A protein surface that mixes greasy side chains, exposed backbone and charged groups sets a binder an awkward problem: it has to cover the nonpolar parts without stranding polar ones away from water or a partner. The site here, on 3-hydroxyisobutyrate dehydrogenase from Burkholderiales, is such a surface. Every structure and binding effect below is computed, not measured.

The target sequence: MTQPIGFAGLGAMGWPMAACLVKATHDVVVHDARFDRAAKFAREFDCRVASSGRELAVAPIIITMLPNSDAVEAVLFGEDGAAYTMTPGGIVIDMSSGVPSRTMHIAERLAALGIALVDAPVSGGVRRAERADLTIMTGGREEVISRVAPVLRALGREPVHVGSIGAGHAMKALNNLSLAGGFLIALEAVLIGKKFGLDPDRMIDVLNASSGMNYNTQTKFKPFLLSGTYAAGFSLDLLVKDVGIAADLASELAADVPFTRECLARWKAALIALGPGRDHTEIARVAAELASVAFP

The starting minibinder, 73 residues long: RKLTREEMKELRKEFLELLDDRDDDDDDDDEEMRVISVASKIFKKLRKKGFSFEDAQEYVDELEDWYENGNDN

Computed backbone of the complex, before any changes:
Amino acid sequence: MTQPIGFAGLGAMGWPMAACLVKATHDVVVHDARFDRAAKFAREFDCRVASSGRELAVAPIIITMLPNSDAVEAVLFGEDGAAYTMTPGGIVIDMSSGVPSRTMHIAERLAALGIALVDAPVSGGVRRAERADLTIMTGGREEVISRVAPVLRALGREPVHVGSIGAGHAMKALNNLSLAGGFLIALEAVLIGKKFGLDPDRMIDVLNASSGMNYNTQTKFKPFLLSGTYAAGFSLDLLVKDVGIAADLASELAADVPFTRECLARWKAALIALGPGRDHTEIARVAAELASVAFP
Amino acid sequence: RKLTREEMKELRKEFLELLDDRDDDDDDDDEEMRVISVASKIFKKLRKKGFSFEDAQEYVDELEDWYENGNDN
């Protein structure tokens, strides 16, 4: 007797997330811009399919898991957009990685239609999505988040409420900025040491036993950089997008953050040099070339 | 080595041609990624011609800036 949950976006992350909702016995209606992908999911998991935002809008709660804010706007406000048909009192949960200012604007448009927004981006990747073990960070009104908490708990750990509308998207981008900057500075330290004559393998051991350690030195440097496999599982394209969101946020707030601007410039240069579709750890090849260091 | 003004004009033409040659089967790609993909092809071409990483990057940055400003020759 549960009301349906709409799920728009069945990409690499959306597919396992929607599957977790079905496994948790939610009544799910799925949508994807590629109808054949949505139809395939619906057959496999025995759930409903929507061919448009209008059909998706039978659900009082709609989750979006889409590549960007433009795709979210298209599903909600485009031709046959879901927002125009949703019953007032409905909730949109945007679990995409999005731009905070765009999220706030979307929330205003939804509010004019009597619809609430929660931005709830995730961290953990496809494998944690499959296990319903995502980290979820939420922006929005506390009472609205409480109403959708059972849905979110079917997808991951207890959600962390980080602030008002857009705060979830901001926190996601800022976390990935910190990851991206930490990667570069630790990588440059290793390249300098190698050029001086230190063994990178030993350097990484010392970093990981010392205050210079970070997530990247602990989880990526040996298994993906020194091995030459560059297969950590997080795309360069997505990391550059998130660093770009963080840099744009700083600009919009008139925050003078020159290291953030340099971080974005270096990551974007790597994306151009390598081309799309590469793993983010492959920036090590670009950095080594710039430093004139054979690496690994 | 520096590109001449005429070589730069040819590079701009190639940039636009590569953007036009994108397959419609790439319709899930956003416009930013299409531009980056083309910029990457040109970067790699310049590197094969012997331009340094820094020089190739500067020319590609100029191409992207020119494209964003309406292709003004």

The binder meets the target with its second and third helices. From helix 2, Ser40 hydrogen-bonds to the backbone of target Ile272 and Gly275, Phe43 lies against Ile272 and Ala273, and Arg47 pairs with Glu289. From helix 3, Phe53 covers target Ala273, Val286 and Leu290, while Glu64 pairs with Lys268. Every swap is in the binder, and each variant is compared with the parent sequence, meaning the best design so far.

After swapping serine 40 to methionine and phenylalanine 53 to tyrosine, the binder shows a large loss in predicted affinity. No reliable bound arrangement emerges. Methionine lacks serine's hydroxyl for bonding to target backbone, while tyrosine brings a hydroxyl to a nonpolar patch, so either could be responsible.

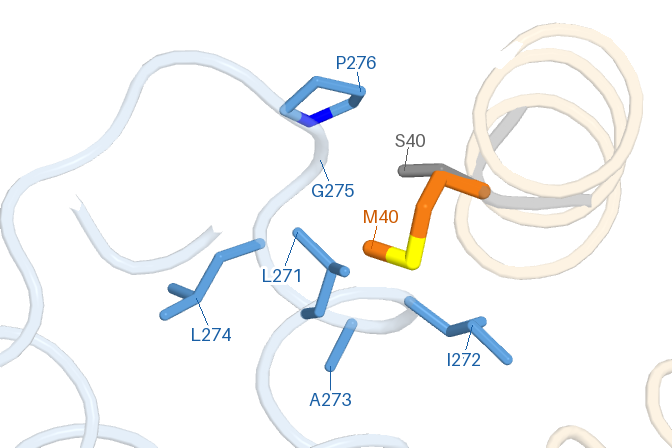
Serine 40 to methionine, overlaid on the parent's pose near target Ile272 and Gly275, with the old side chain gray, the new one orange and target residues blue. Dashes in these pictures mark polar contacts in a single prediction; the text counts only contacts that most of the models share.

Checked in silico, the combination of isoleucine 36 to threonine, arginine 47 to lysine, phenylalanine 53 to histidine and glutamate 54 to aspartate looks like a major downgrade. The binder cannot be placed with confidence. Plausibly, threonine and histidine are too polar to replace Ile36 against target Leu271 and Phe53 on its hydrophobic patch.

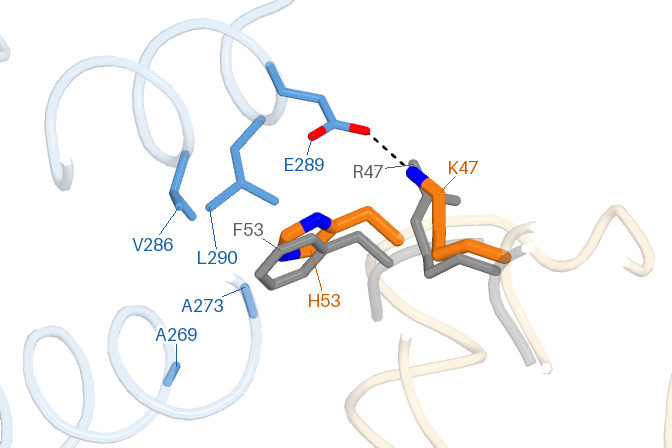
Phenylalanine 53 to histidine and arginine 47 to lysine, with target Val286, Glu289 and Leu290.

Let's talk about aspartate 30 to glutamine, serine 40 to methionine, arginine 47 to tyrosine and glutamine 57 to aspartate. Together they are predicted to hurt binding badly. The binder's position is uncertain, but the swaps remove Ser40's hydroxyl and the charge that pairs with target Glu289, and put an acid where Gln57 meets target Ala269.

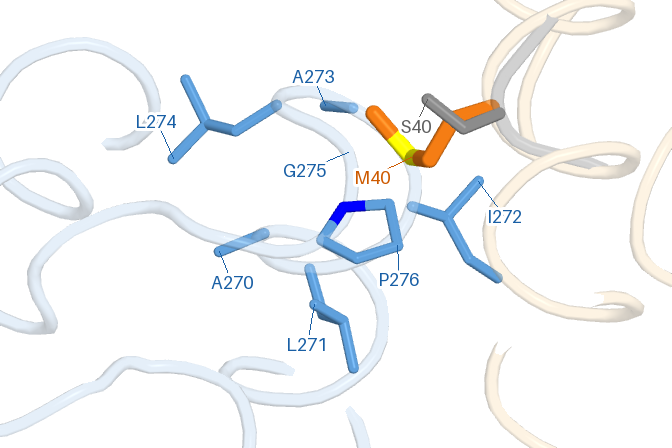
Serine 40 to methionine, overlaid on the parent's pose beside target Ile272 and Gly275.

Swapping phenylalanine 43 to methionine and glutamate 54 to glutamine leaves the binder's modelled hold looser. Met43 still touches target Ile272 and Ala273, though a flexible chain may cover them less well than a flat ring. Position 54 gives up its faint contact with target Leu290, and binder Ser37 leaves target Pro276.

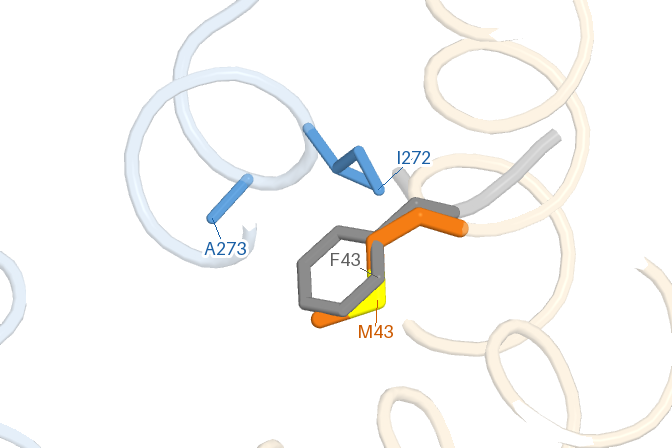
Phenylalanine 43 to methionine, with target Ile272 and Ala273.

Following methionine 33 to glutamine, phenylalanine 43 to histidine, phenylalanine 53 to glutamate and glutamate 64 to lysine, predicted binding is sharply reduced. There is no trustworthy complex to inspect. The likely trouble is that three nonpolar contact residues turn polar, while the partner of target Lys268 takes on a repelling positive charge.

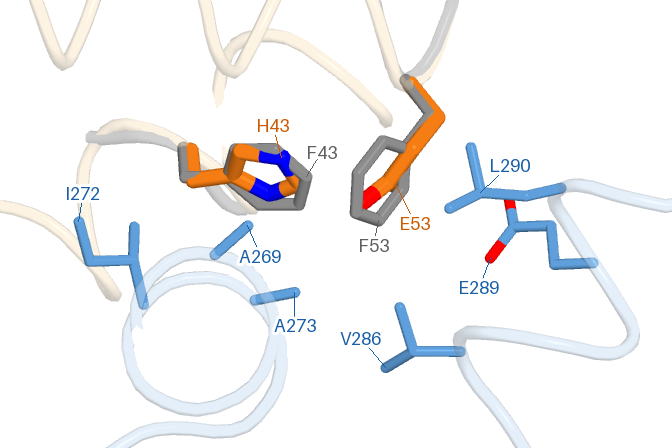
Phenylalanine 53 to glutamate and phenylalanine 43 to histidine, overlaid on the parent's pose near target Ile272, Ala273 and Leu290.

For phenylalanine 43 to valine, phenylalanine 53 to histidine, glutamate 54 to phenylalanine and glutamate 64 to isoleucine, the direction of predicted binding is steeply downward. Again the binder finds no convincing seat. A new ring at 54 apparently cannot make up for replacing both original phenylalanines and the acid facing target Lys268.

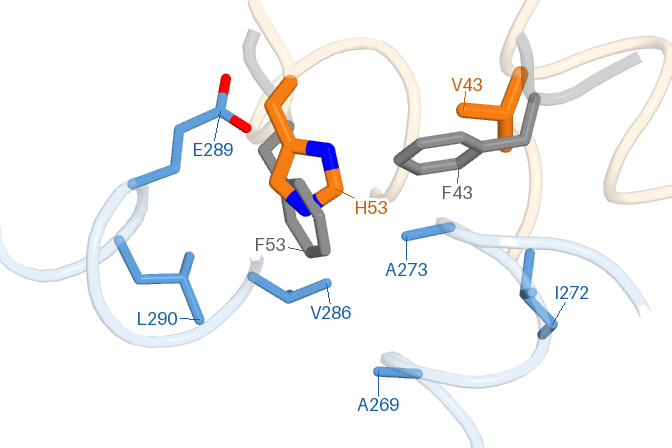
Phenylalanine 53 to histidine and phenylalanine 43 to valine, with target Ile272, Ala273 and Val286.

After lysine 44 to isoleucine and glutamate 54 to arginine, the binder is expected to lose affinity. Lys44 sits near the like charge of target Arg278, but it also hydrogen-bonds to the backbone of Leu274. Isoleucine makes no lasting contact, and binder Ser40 loses its bond to target Gly275, which together may outweigh any relief from repulsion. Arg54, like the glutamate, only grazes target Leu290.

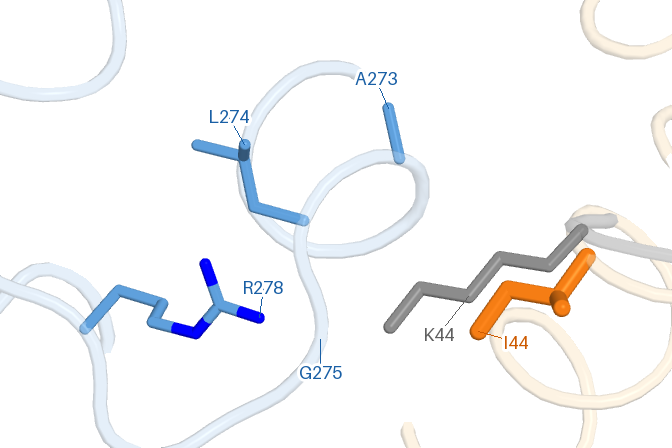
Lysine 44 to isoleucine, with target Leu274, Gly275 and Arg278.

Checked in silico, aspartate 28 to tyrosine with glutamine 57 to leucine looks like an upgrade. On helix 3, Gln57 rests against target Ala269, whereas leucine reaches Ile272 as well, matching a nonpolar side chain to a nonpolar surface. Tyr28, in a loop, has no stable contact here, so leucine is the likelier cause. Both swaps enter the parent sequence.

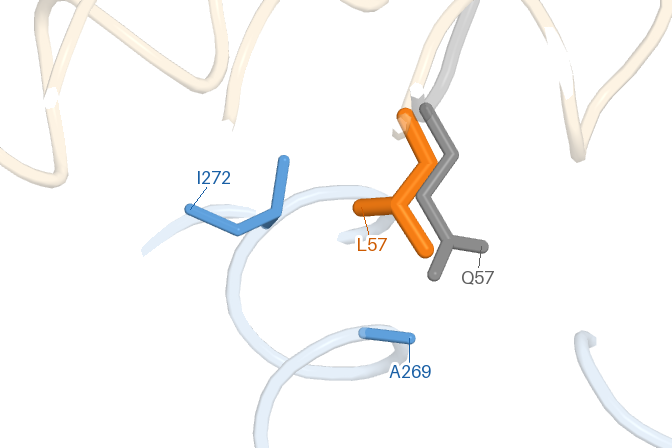
Glutamine 57 to leucine, with target Ala269 and Ile272.

Now consider serine 37 to tyrosine and aspartate 72 to lysine. The pair makes no real difference to predicted binding. Tyr37 keeps serine's contact with target Pro276, adds Leu271 and hydrogen-bonds to Asp237, while Lys72 finds no steady partner. But the binder shifts, losing the bond from Ser40 to target Gly275 and the salt bridge from Arg47 to target Glu289. Gains and losses may cancel, and neither swap is kept.

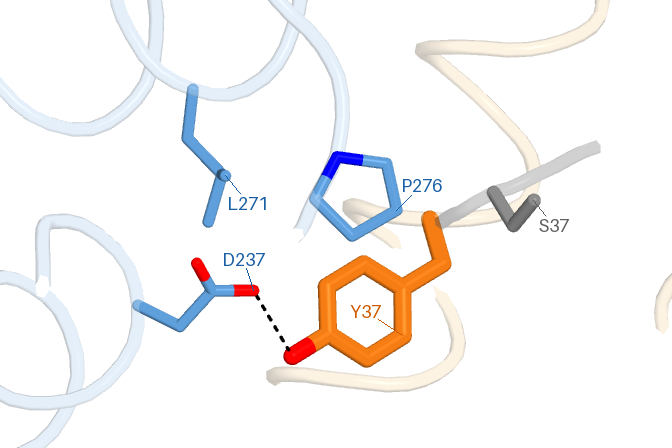
Serine 37 to tyrosine, with target Asp237, Leu271 and Pro276.

Swapping serine 40 to lysine, phenylalanine 43 to histidine, leucine 57 to asparagine and glutamate 64 to tryptophan leaves the computed hold looser. Lys40 bonds to the backbone of target Leu274 but brings its charge near Arg278. His43 loses target Ala273, and Asn57 loses target Ile272. Trp64 spreads over target Lys268, Leu271 and Ile272, seemingly without repaying those costs.

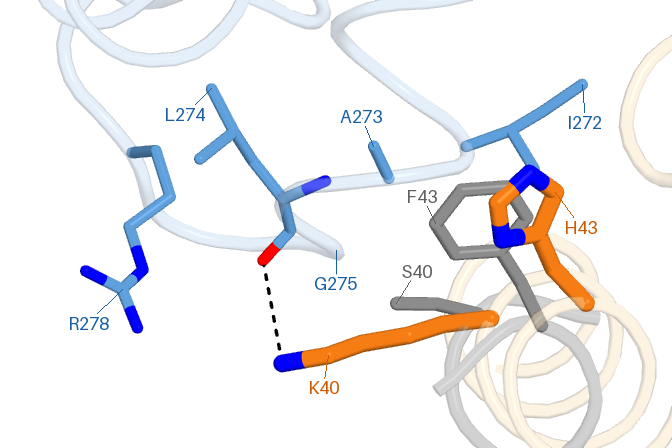
Serine 40 to lysine and phenylalanine 43 to histidine, with target Ile272, Leu274 and Arg278.

Following serine 37 to tyrosine and aspartate 61 to valine, predicted binding is enhanced. Tyr37 again bonds to target Asp237, and the binder again shifts and gives up Arg47's salt bridge. This time Val61 settles against target Ala269, where aspartate has no steady contact. Since the earlier Tyr37 variant only breaks even, this added nonpolar contact probably tips the balance. Both swaps are carried forward.

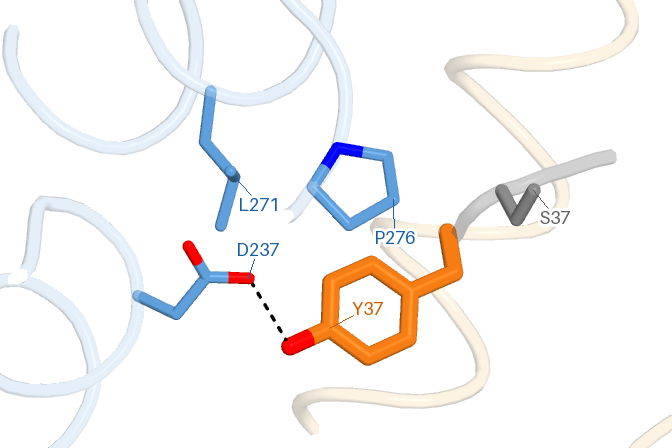
Serine 37 to tyrosine, beside target Asp237, Leu271 and Pro276.

For isoleucine 36 to leucine, serine 40 to asparagine, glutamate 54 to arginine and leucine 63 to isoleucine, the direction of predicted binding is upward. Leu36 adds target Ile272 to its contacts with Lys268 and Leu271. Asn40 preserves the bond to target Ile272's backbone and also leans on Gly275. Arg54 lies along target Leu290 and bonds to its backbone, while Ile63 stays out of the interface.

No single swap can take the credit, and Arg54 also appears in an earlier losing variant, so its value may depend on its surroundings. All four join the parent sequence.

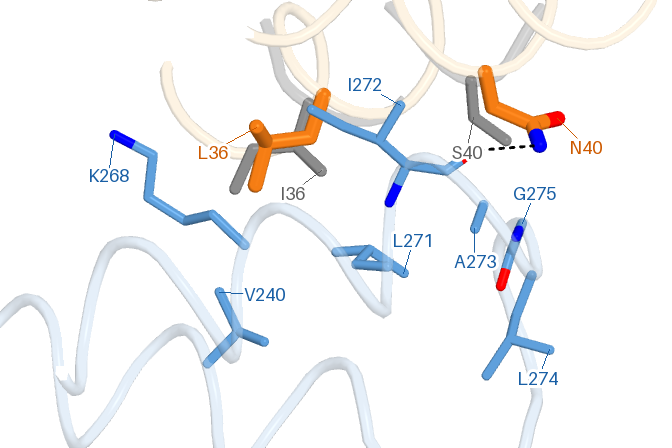
Serine 40 to asparagine and isoleucine 36 to leucine, with target Lys268, Leu271, Ile272 and Gly275.

After arginine 22 to leucine, tyrosine 28 to aspartate, asparagine 40 to serine and phenylalanine 43 to histidine, the binder shows a loss in predicted affinity. In this parent Tyr28 rests on target Ala71, a contact that aspartate drops. Ser40 still bonds to target backbone, His43 touches target Ile272 and Ala273, and position 22 remains uninvolved. The contacts explain little, though the lost loop contact and histidine's polarity are both candidates.

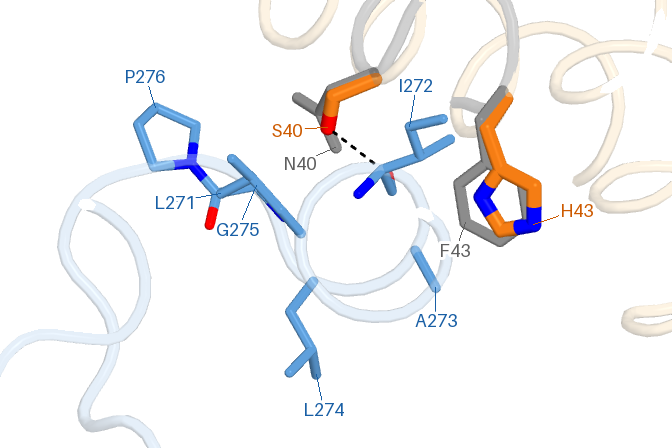
Asparagine 40 to serine and phenylalanine 43 to histidine, with target Ile272, Ala273 and Gly275.

Checked in silico, tyrosine 37 to arginine with phenylalanine 53 to arginine looks like a severe downgrade. Arg37 keeps target Pro276 but loses Asp237 and Leu271. Arg53 forms a salt bridge with target Glu289 while abandoning Ala273, Val286 and Leu290. A charge pair seems a poor trade for that much hydrophobic cover.

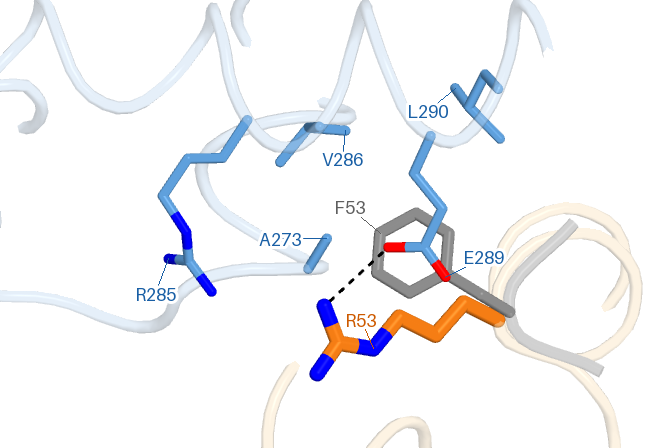
Phenylalanine 53 to arginine, with target Ala273, Val286, Glu289 and Leu290.

Let's turn to asparagine 40 to valine, phenylalanine 43 to threonine, arginine 54 to isoleucine and glutamate 64 to tryptophan. They are predicted to hurt binding greatly, and no dependable complex results. Presumably it matters that the new side chains at 40 and 54 cannot hydrogen-bond, that threonine covers less than a ring, and that tryptophan cannot form a salt bridge with target Lys268.

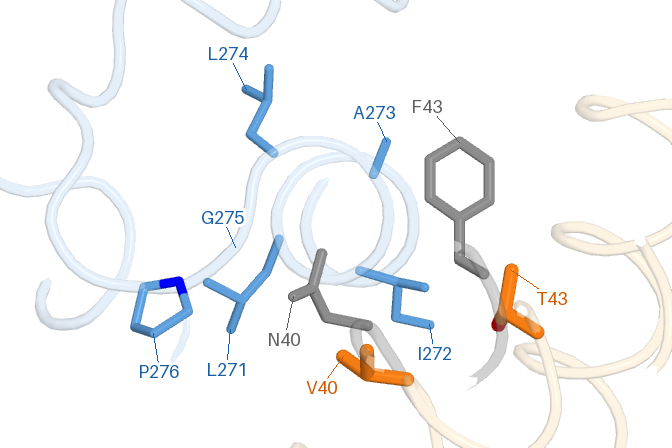
Asparagine 40 to valine and phenylalanine 43 to threonine, overlaid on the parent's pose near target Ile272, Ala273 and Gly275.

Swapping aspartate 21 to glutamate and glutamate 32 to aspartate leaves the modelled hold about as it was. Loop position 21 does not engage the target, and either acid at 32 sits near the like charge of target Asp248. The parent sequence stays.

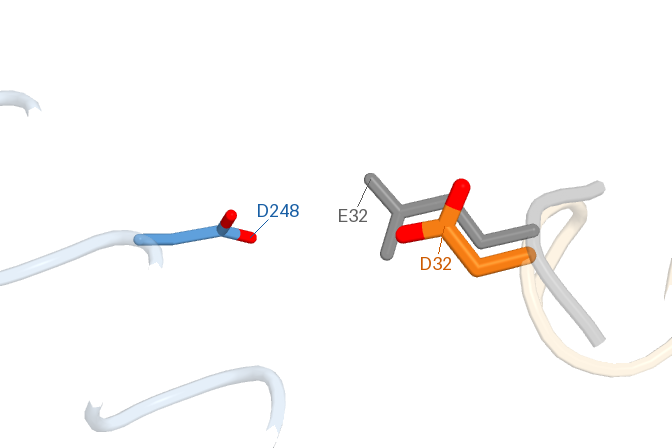
Glutamate 32 to aspartate, with target Asp248.

Following arginine 5 to lysine, aspartate 24 to asparagine, aspartate 27 to serine and aspartate 30 to serine, predicted binding is essentially unaltered. Of the original residues, only Asp30 steadily touches the target, at Lys241, and its replacement merely brushes target Asn68. That loop contact appears dispensable, and the swaps are not kept.

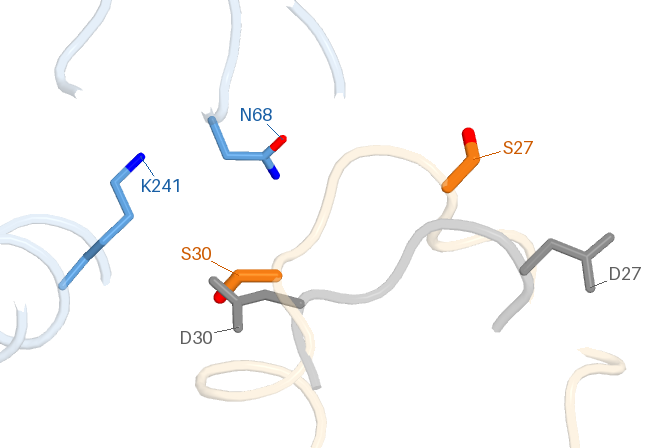
Aspartate 30 to serine and aspartate 27 to serine, with target Asn68 and Lys241.

The best design overall carries Tyr28, Leu36, Tyr37, Asn40, Arg54, Leu57, Val61 and Ile63, and is predicted to bind far better than the start.

Its sequence: RKLTREEMKELRKEFLELLDDRDDDDDYDDEEMRVLYVANKIFKKLRKKGFSFRDALEYVVEIEDWYENGNDN

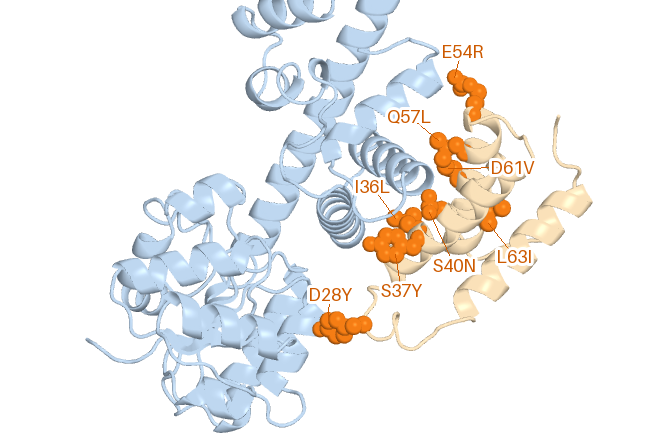
The whole final complex, with the target pale blue, the binder pale orange and side chains that differ from the start as orange spheres.

The predictions favor a binder that covers target Ala269, Leu271, Ile272, Ala273, Val286 and Leu290 with nonpolar side chains: phenylalanines at binder positions 43 and 53, supported by Leu36, Leu57, Val60 and Val61. Every variant replacing Phe43 fares worse, and every one replacing Phe53 far worse, although each carries other swaps too.

Around that core, they favor polar groups with a partner in reach: asparagine or serine at 40 for the backbone of target Ile272, Tyr37 for target Asp237, Arg54 for the backbone of target Leu290, and Glu64 for target Lys268. Mild changes in the binder's acidic loop appear tolerated. The predictions argue against polar or charged replacements at 43, 53 and 57, a side chain at 40 that cannot hydrogen-bond, and giving up the acid at 64.